# A minibinder against a 4'-phosphopantetheinyl transferase

The starting design is a 71-residue minibinder that rests its strands, loops and two helices against a 4'-phosphopantetheinyl transferase from Variovorax.

Target sequence: MSIAPVARPTSDLVWRVDLDAPPVDASCLSQAERDRAARFVFQRDRERFIAAHVTLRQILSSHTGVAASQLEFVQGEAGKPALVRPAGVQFNLSHSKSVALVAIGNGAAEIGVDIEVLRPMPDAEAMAASYFTEAEQRALAAVPASLRERAFLTCWTRKEACLKAIGLGLGVDTRTFEAGVDAHDREVLMPMDDGKVLVAVSSFDGGEGVVCAIARRLFTETGANRPTHESELYA

Starting binder: MKVISSDPDSGSASARLLDDGIISIDPSFDEETVDALKSLGISEDVIEKLHDEDISFIDPNGELVDPRDSR

Folding the sequences together gives this model.
């Protein structure tokens, strides 16, 4: 079984995917996806890309009733894929090593999901200095050494999920918002060029050997009049 | 910090360059990532080791940092 539902604290639907499962029929992939797969240097990575995207199409097809080969995607401003046929379905894909998550949102709010396979992180403190707030760095240092790699990945996955939920990844300095090194649910106020965005983030149990987070975009704060069009929050 | 590669399917960075090394939590080894590493002077032998041995760090001299070799 290469696909399994995941229990989580939100009403969003999440699946865990085994990317090393038996060979996958790629007939539903678009030419662009096939061309992208061919650009991976290593066969293992190419096969995992194919498995992830075939599975994503199968899950979205089952959810929407649109044939997997007829789903159409576009890339948002920061490269986040969005479904345009059919429109109105919020989803996100994340992968780490041989595992992936597919998440489908319950409603119109943008979502982000992130998964990381647990592994040695001997430079977690140095990476935290680059990516985490000072408060998060202090919190990480207070965690017993044997638990620091999980604590680091907890914060990391929560930050990545938050960035994905607002369709931005590379344009936001992750030291400017707090996502926490613990698994407690949070509402995170994220800075943006022209205001702030409130994002809800949760950590959840994605199965053995992984750290998982999901985030939902709640609101965008603007400096104009208090009432504003919701259609301008993210398009 | 400099982003080396992003995963357009997830909308987040696959690899990032720090002042003292390359940090990748889940790197994509597509042609863009490999070309970016080569443009930083990382040899093909080192790139293959990064992939094969699951090592996420390169020091400022382009040498592998094995997280299991700590102190």
């Amino acid at each position: 079984m290469s696909i399994a539902p995941v229990a989580r604290p939100t009403s969003d639907l999440v699946w865990r995917v085994d990317l090393d499962a038996p060979p996958v029929d790629a007939s539903c992939l678009s030419q662009a996806e096939r061309d992208r797969a061919a650009r991976f240097v290593f066969q293992r990575d190419r096969e995992r890309f194919i498995a992830a995207h075939v599975t994503l199409r199968q899950i979205l097809s089952s959810h929407t009733g649109v044939a997997a080969s007829q789903l159409e995607f576009v890339q948002g401003e920061a490269g986040k894929p969005a479904l345009v046929r059919p429109a109105g379905v919020q989803f996100n894909l994340s992968h780490s090593k041989s595992v992936a998550l597919v998440a489908i949102g319950n409603g119109a709010a943008e979502i982000g999901v992130d998964i990381e396979v647990l592994r040695p992180m001997p430079d977690a403190e140095a990476m935290a200095a680059s990516y985490f707030t000072e408060a998060e760095q202090r919190a990480l240092a207070a965690v017993p050494a044997s638990l620091r790699e999980r604590a680091f990945l907890t914060c990391w996955t929560r930050k990545e999920a938050c960035l994905k939920a607002i369709g931005l990844g590379l344009g936001v300095d992750t030291r400017t918002f707090e996502a926490g090194v613990d698994a407690h649910d949070r509402e995170v106020l994220m800075p943006m060029d022209d205001g702030k965005v409130l994002v809800a983030v949760s950590s959840f149990d994605g199965g053995e050997g992984v750290v998982c987070a999901i985030a939902r975009r709640l609101f965008t704060e603007t400096g104009a009049n208090r009432p504003t069009h919701e259609s301008e929050l993210y398009a | 910090m400099k982003v080396i590669s992003s995963d357009p399917d997830s909308g987040s960075a696959s690899a990032r360059l720090l002042d003292d090394g390359i940090i990748s939590i889940d790197p994509s080894f597509d042609e863009e990532t490999v070309d970016a590493l080569k443009s930083l002077g990382i040899s093909e032998d080192v790139i293959e080791k990064l992939h094969d041995e699951d090592i996420s760090f390169i020091d400022p001299n382009g040498e592998l940092v094995d997280p299991r070799d700590s102190r």

The binder's Phe29, Asp30 and Glu31 lie along the target's Arg36 to Phe42 stretch, while its His51 and Asp54 meet target Arg44 and Lys97, respectively. Binder Asp9 sits against target His53, and binder Arg16 and Leu18 face target Trp156 and Tyr131.

All structures and changes in binding here are predictions, not measurements. Each step alters the best binder so far, called the parent.

## The strands and nearby loops

What happens with aspartate 7 to serine and arginine 16 to lysine together? The variant scores about level with the parent, which stays. Ser7 gives up the hydrogen bond to target His95. Lys16 leans on target Tyr131, whereas arginine lies against Trp156 and forms a salt bridge with Glu160. These contacts seem dispensable or compensated for.

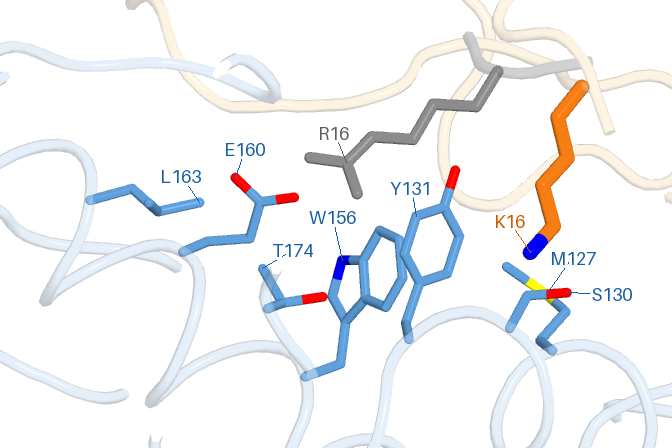
Arginine 16 to lysine, with the old side chain gray, the new one orange and target residues, including Tyr131, Trp156 and Glu160, blue. These views use one predicted model apiece and draw its polar contacts as dashes; a bond that most other predictions lack is treated as absent in the text.

How does serine 10 to isoleucine fare alongside aspartate 54 to glutamate? Predicted affinity falls, and the pair is dropped. In the parent, Ser10 grazes target Pro81, Asn92, Leu93 and Lys164, and Asp54 pairs with target Lys97. The variant cannot be placed reliably, so its contacts offer no explanation.

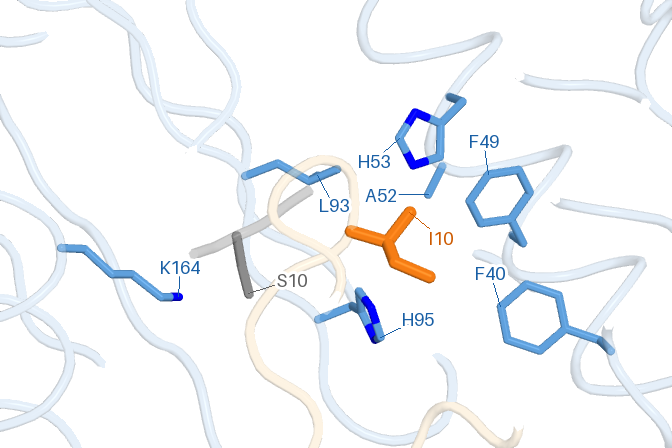
Serine 10 to isoleucine, overlaid on the parent's pose near target Phe49, His53 and Leu93.

What does alanine 13 to arginine do? Predicted affinity hardly moves, and alanine stays. It only brushes target Leu170, and arginine finds no lasting partner. A salt bridge appears between binder Asp7 and target Arg36 without evident benefit.

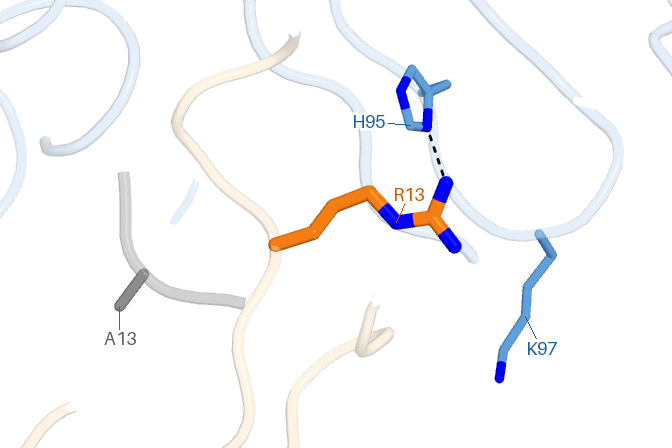
Alanine 13 to arginine near target His95 and Lys97, with the parent overlaid on the variant's pose.

## Around target Arg44 and Lys97

What about aspartate 54 to glutamate alone? It scores above the parent and takes its place. Asp54 forms a salt bridge with target Lys97. Glu54, one methylene longer, bridges to target Arg44 and Arg48 while its backbone hydrogen-bonds to Lys97, so reach probably explains the gain. Binder Asp7 and Asp9 also pair with target Arg36. This result points to Ile10 as the liability in the earlier double replacement.

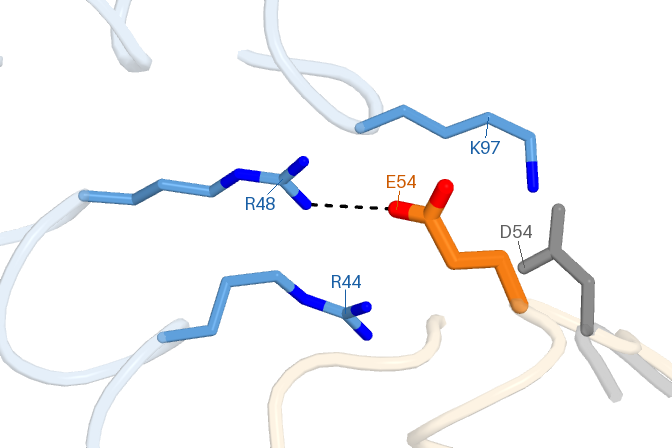
Aspartate 54 to glutamate among target Arg44, Arg48 and Lys97.

What follows from histidine 51 to arginine with glutamate 54 to aspartate? The predicted loss is large, and the parent stays. Its His51 nestles against target Phe42 and hydrogen-bonds to Arg44, but the variant has no dependable pose to compare. Shortening residue 54 undoes a gain, and arginine may be repelled by this basic patch, though the step cannot separate the effects.

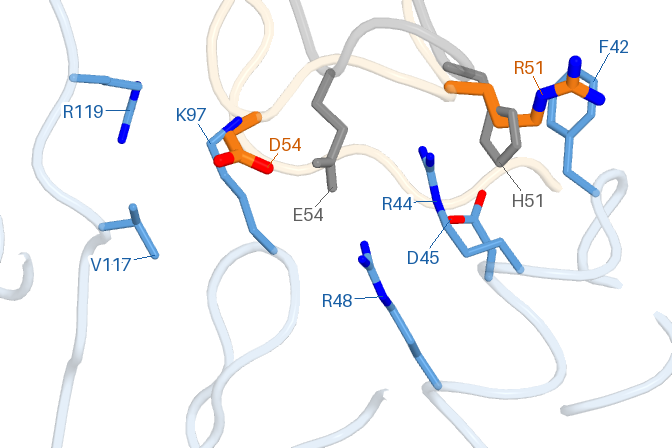
Histidine 51 to arginine and glutamate 54 to aspartate, overlaid on the parent's pose by target Phe42, Arg44, Arg48 and Lys97.

How does serine 56 to asparagine compare? Predicted affinity rises sharply, making this the parent. Serine scarcely reaches target Arg119, whereas asparagine rests against it and hydrogen-bonds to both it and Lys97. The longer amide probably offers these basic side chains a better-placed acceptor. Binder Phe57 and Pro67 also gain contact with target Asp123 and Pro122, respectively.

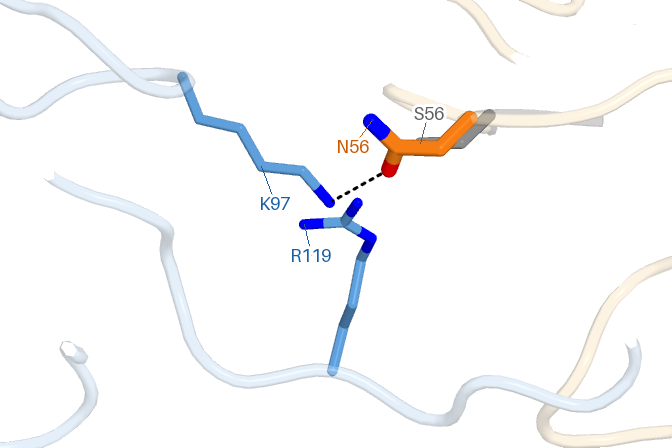
Serine 56 to asparagine beside target Lys97 and Arg119.

## The loops facing target Arg36 and Ala126

What is the effect of proline 8 to threonine? The variant scores far below the parent and is discarded. Pro8 lies against target Arg36, with a backbone hydrogen bond to Gln75. The variant's placement is uncertain, leaving the cause open; a branched threonine may distort the loop.

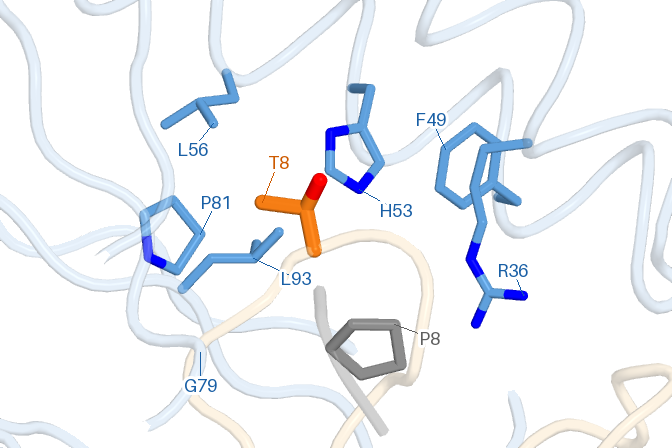
Proline 8 to threonine, overlaid on the parent's pose near target Arg36, Phe49 and Pro81.

And aspartate 9 to glutamine, next door? This brings a predicted loss, so aspartate stays. Gln9 keeps contact with target Phe49 and adds His53, but forfeits the salt bridge to Arg36. Binder Ser12 also loses its hydrogen bond to target Glu160. Either lost charge or added length could be responsible.

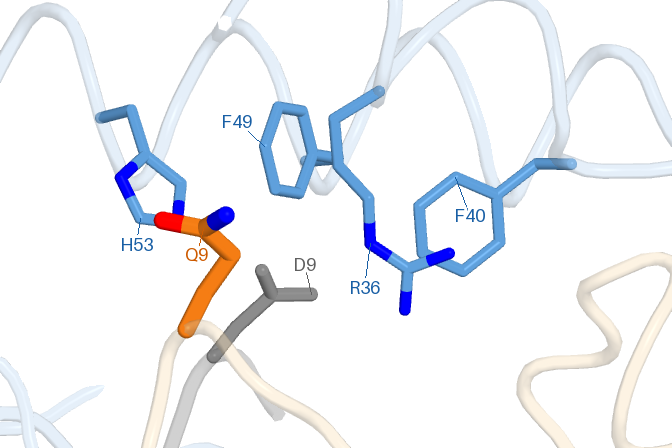
Aspartate 9 to glutamine among target Arg36, Phe40, Phe49 and His53.

What comes of aspartate 20 to asparagine? It gives a predicted gain and is carried forward. Both residues merely skim target Ala126, and some contacts elsewhere disappear, including binder Arg16's salt bridge to target Glu160. The replacement removes a negative charge at nearly constant size, but the contacts do not explain the gain.

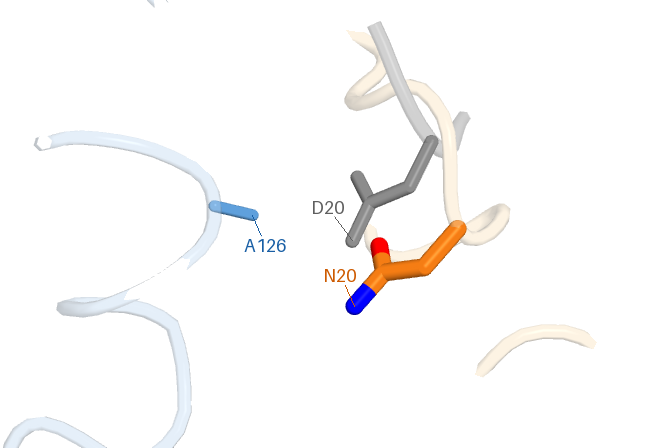
Aspartate 20 to asparagine beside target Ala126.

Where does aspartate 9 to serine leave the design? It scores about the same, and the parent is kept. Ser9 trades the salt bridge with target Arg36 for glancing contacts, while binder Arg16 regains target Glu160. Charge at position 9 thus looks optional, suggesting that glutamine's size was its problem.

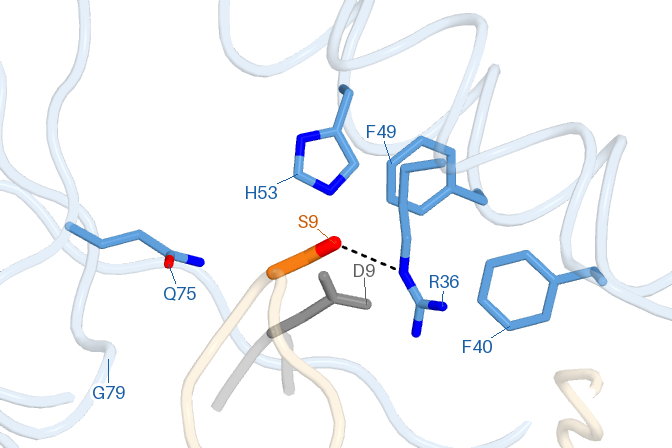
Aspartate 9 to serine near target Arg36, Phe49, His53 and Gln75.

How do aspartate 9 to histidine and phenylalanine 29 to tyrosine work together? Predicted affinity falls steeply, and neither is kept. His9 touches target Arg36 and Phe49 without the salt bridge. Tyr29 preserves phenylalanine's contacts with target Val41, Phe42 and Asp45. Bulk at position 9 is a plausible cause, but the added hydroxyl at 29 cannot be cleared.

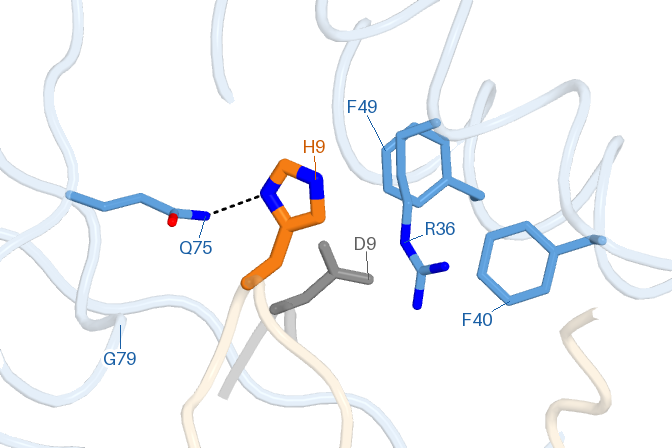
Aspartate 9 to histidine near target Arg36, Phe40 and Phe49.

## The aromatic patches and their edges

What do leucine 18 to phenylalanine and valine 65 to leucine bring? The pair scores above the parent and succeeds it. Leu18 touches target Ala126 and Met127, while Phe18 spreads across Met127, Ser130, Tyr131 and Trp156. Leu65 reaches target Pro122, where valine has no stable contact. Both plausibly bury more nonpolar surface, and neither can be credited alone.

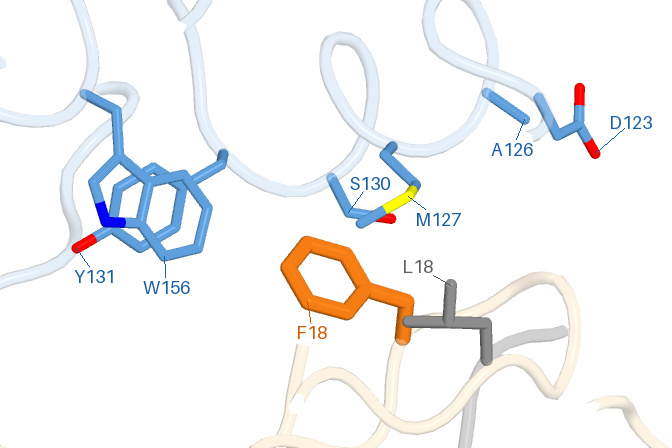
Leucine 18 to phenylalanine among target Met127, Ser130, Tyr131 and Trp156.

What if histidine 51 to tyrosine accompanies glutamate 54 to aspartate? The result is a predicted loss, and the parent stands. Tyr51 still lies against target Phe42 and Arg44. Asp54 forms salt bridges with target Arg44 and Lys97 but misses Arg48. That fits the earlier preference for glutamate, although tyrosine may contribute.

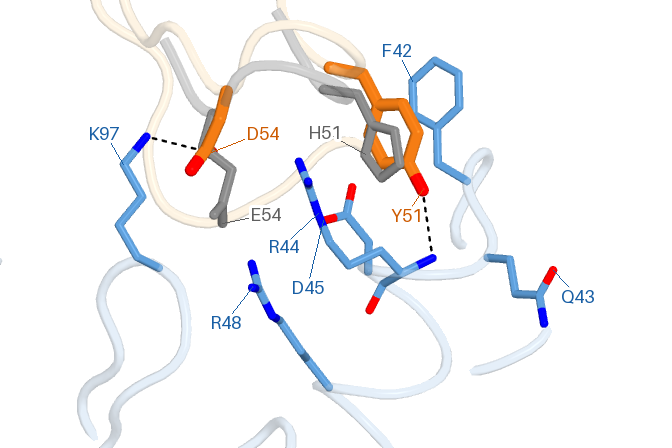
Histidine 51 to tyrosine and glutamate 54 to aspartate by target Phe42, Arg44, Arg48 and Lys97.

How does arginine 16 to tryptophan fare? Predicted affinity holds roughly steady, and arginine stays. Tryptophan keeps the contact with target Trp156 but cannot form the salt bridge to Glu160, again suggesting that this bridge is dispensable.

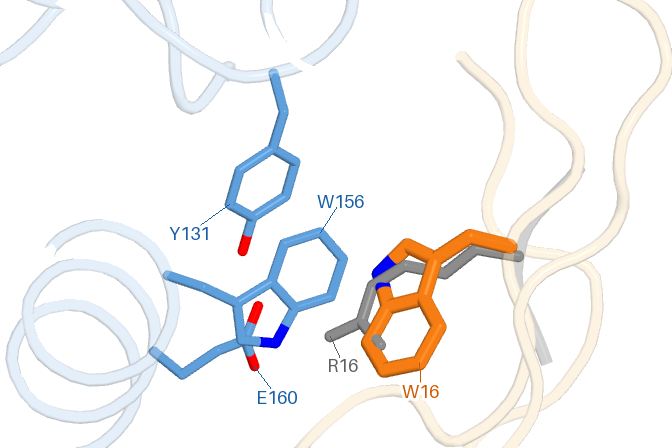
Arginine 16 to tryptophan beside target Tyr131, Trp156 and Glu160.

## Along target Arg36 to Phe49

What happens with glutamate 31 to leucine? It scores on a par with the parent and is not adopted. Both residues rest on target Arg39 and make a backbone-to-backbone hydrogen bond with it, which probably explains why side-chain charge matters little.

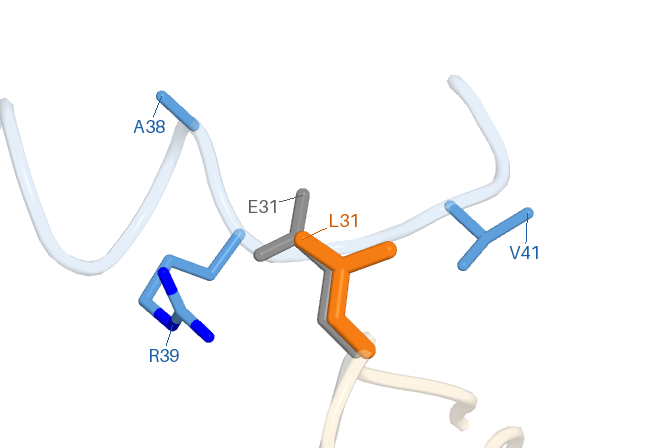
Glutamate 31 to leucine near target Ala38, Arg39 and Val41.

What about aspartate 9 to leucine with glutamate 54 to asparagine? A large predicted loss follows, and both are dropped. Leu9 touches target Arg36 and Phe49, and Asn54 hydrogen-bonds to target Lys97, but the salt bridges to Arg36, Arg44 and Arg48 vanish. Lost charge and reach at 54 may combine with a poor fit at 9.

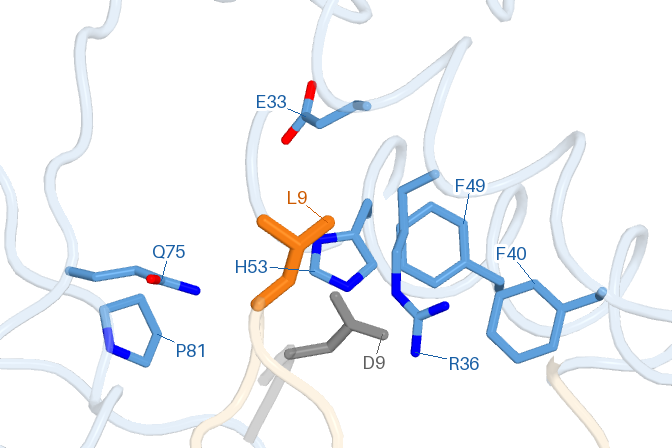
Aspartate 9 to leucine among target Arg36, Phe40, Phe49 and His53.

What does proline 8 to aspartate do? Predicted affinity is essentially unchanged, so proline remains. Asp8 no longer rests on target Arg36 but retains the backbone hydrogen bond to Gln75. The ring is apparently not essential, so threonine's loss probably reflects something particular to threonine.

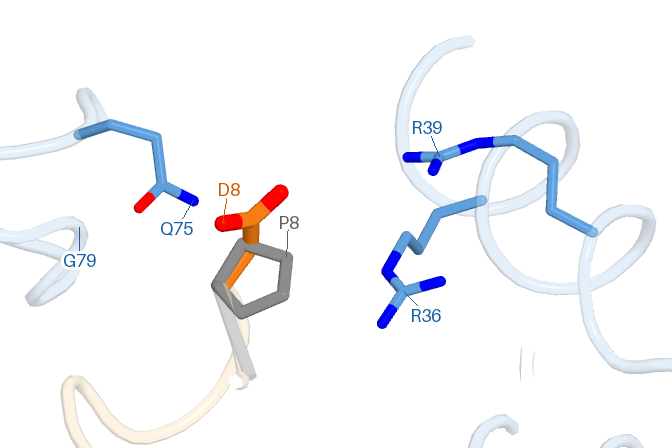
Proline 8 to aspartate near target Arg36, Arg39 and Gln75.

How does histidine 51 to phenylalanine compare? It scores below the parent, and histidine stays. Phe51 sits against target Phe42, Arg44 and Asp45 but loses the hydrogen bonds to Arg44. Binder Asp26 also comes close to the like-charged target Glu116. A ring alone seems insufficient here without histidine's polar nitrogens.

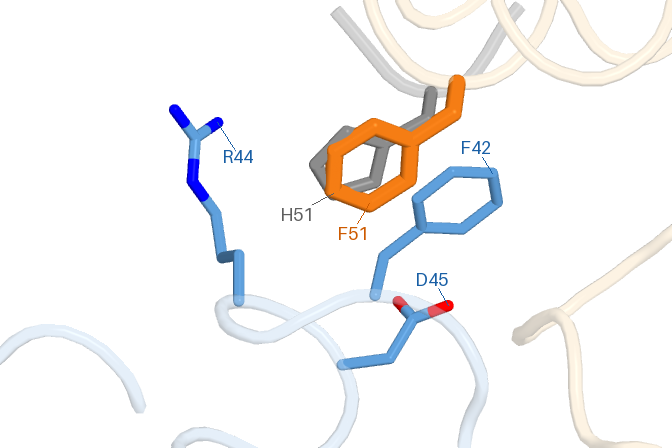
Histidine 51 to phenylalanine beside target Phe42, Arg44 and Asp45.

## The whole interface

The best design combines leucine 18 to phenylalanine, aspartate 20 to asparagine, aspartate 54 to glutamate, serine 56 to asparagine and valine 65 to leucine. It scores far above the start in predicted binding, with a confidently modelled interface.

Final binder: MKVISSDPDSGSASARLFDNGIISIDPSFDEETVDALKSLGISEDVIEKLHDEEINFIDPNGELLDPRDSR

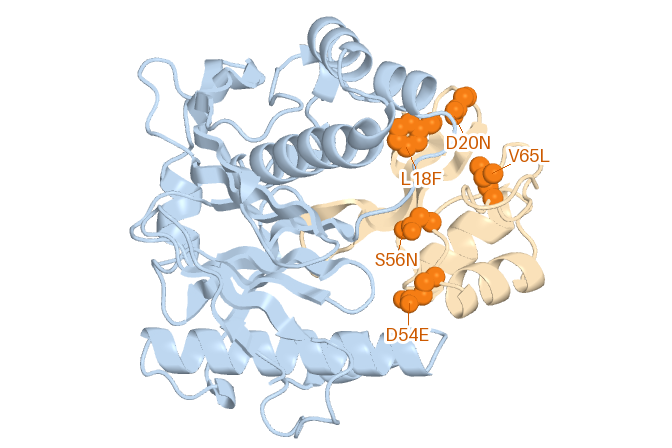
The final complex, with the target pale blue, the binder pale orange and side chains that differ from the start as orange spheres.

Against the target's basic Arg44, Arg48, Lys97 and Arg119, the predictions favor polar binder residues with enough reach: glutamate at 54, asparagine at 56 and a hydrogen-bonding histidine at 51. They also favor larger nonpolar residues at binder positions 18 and 65, tested only together, facing target Tyr131, Trp156 and Pro122. Neutral asparagine is preferred to aspartate at binder position 20, for unclear reasons. Backbone hydrogen bonds from binder residues 29 and 31 to target Val41 and Arg39 appear in both the starting and final designs.

Binder positions 13, 16 and 31 tolerate the replacements tried, while position 9 does best with a small polar residue, aspartate or serine. The predictions argue against threonine at 8, glutamine at 9, phenylalanine at 51 and a shorter side chain at 54. On the weaker evidence of paired replacements, they also disfavor isoleucine at 10, histidine or leucine at 9, and arginine at 51.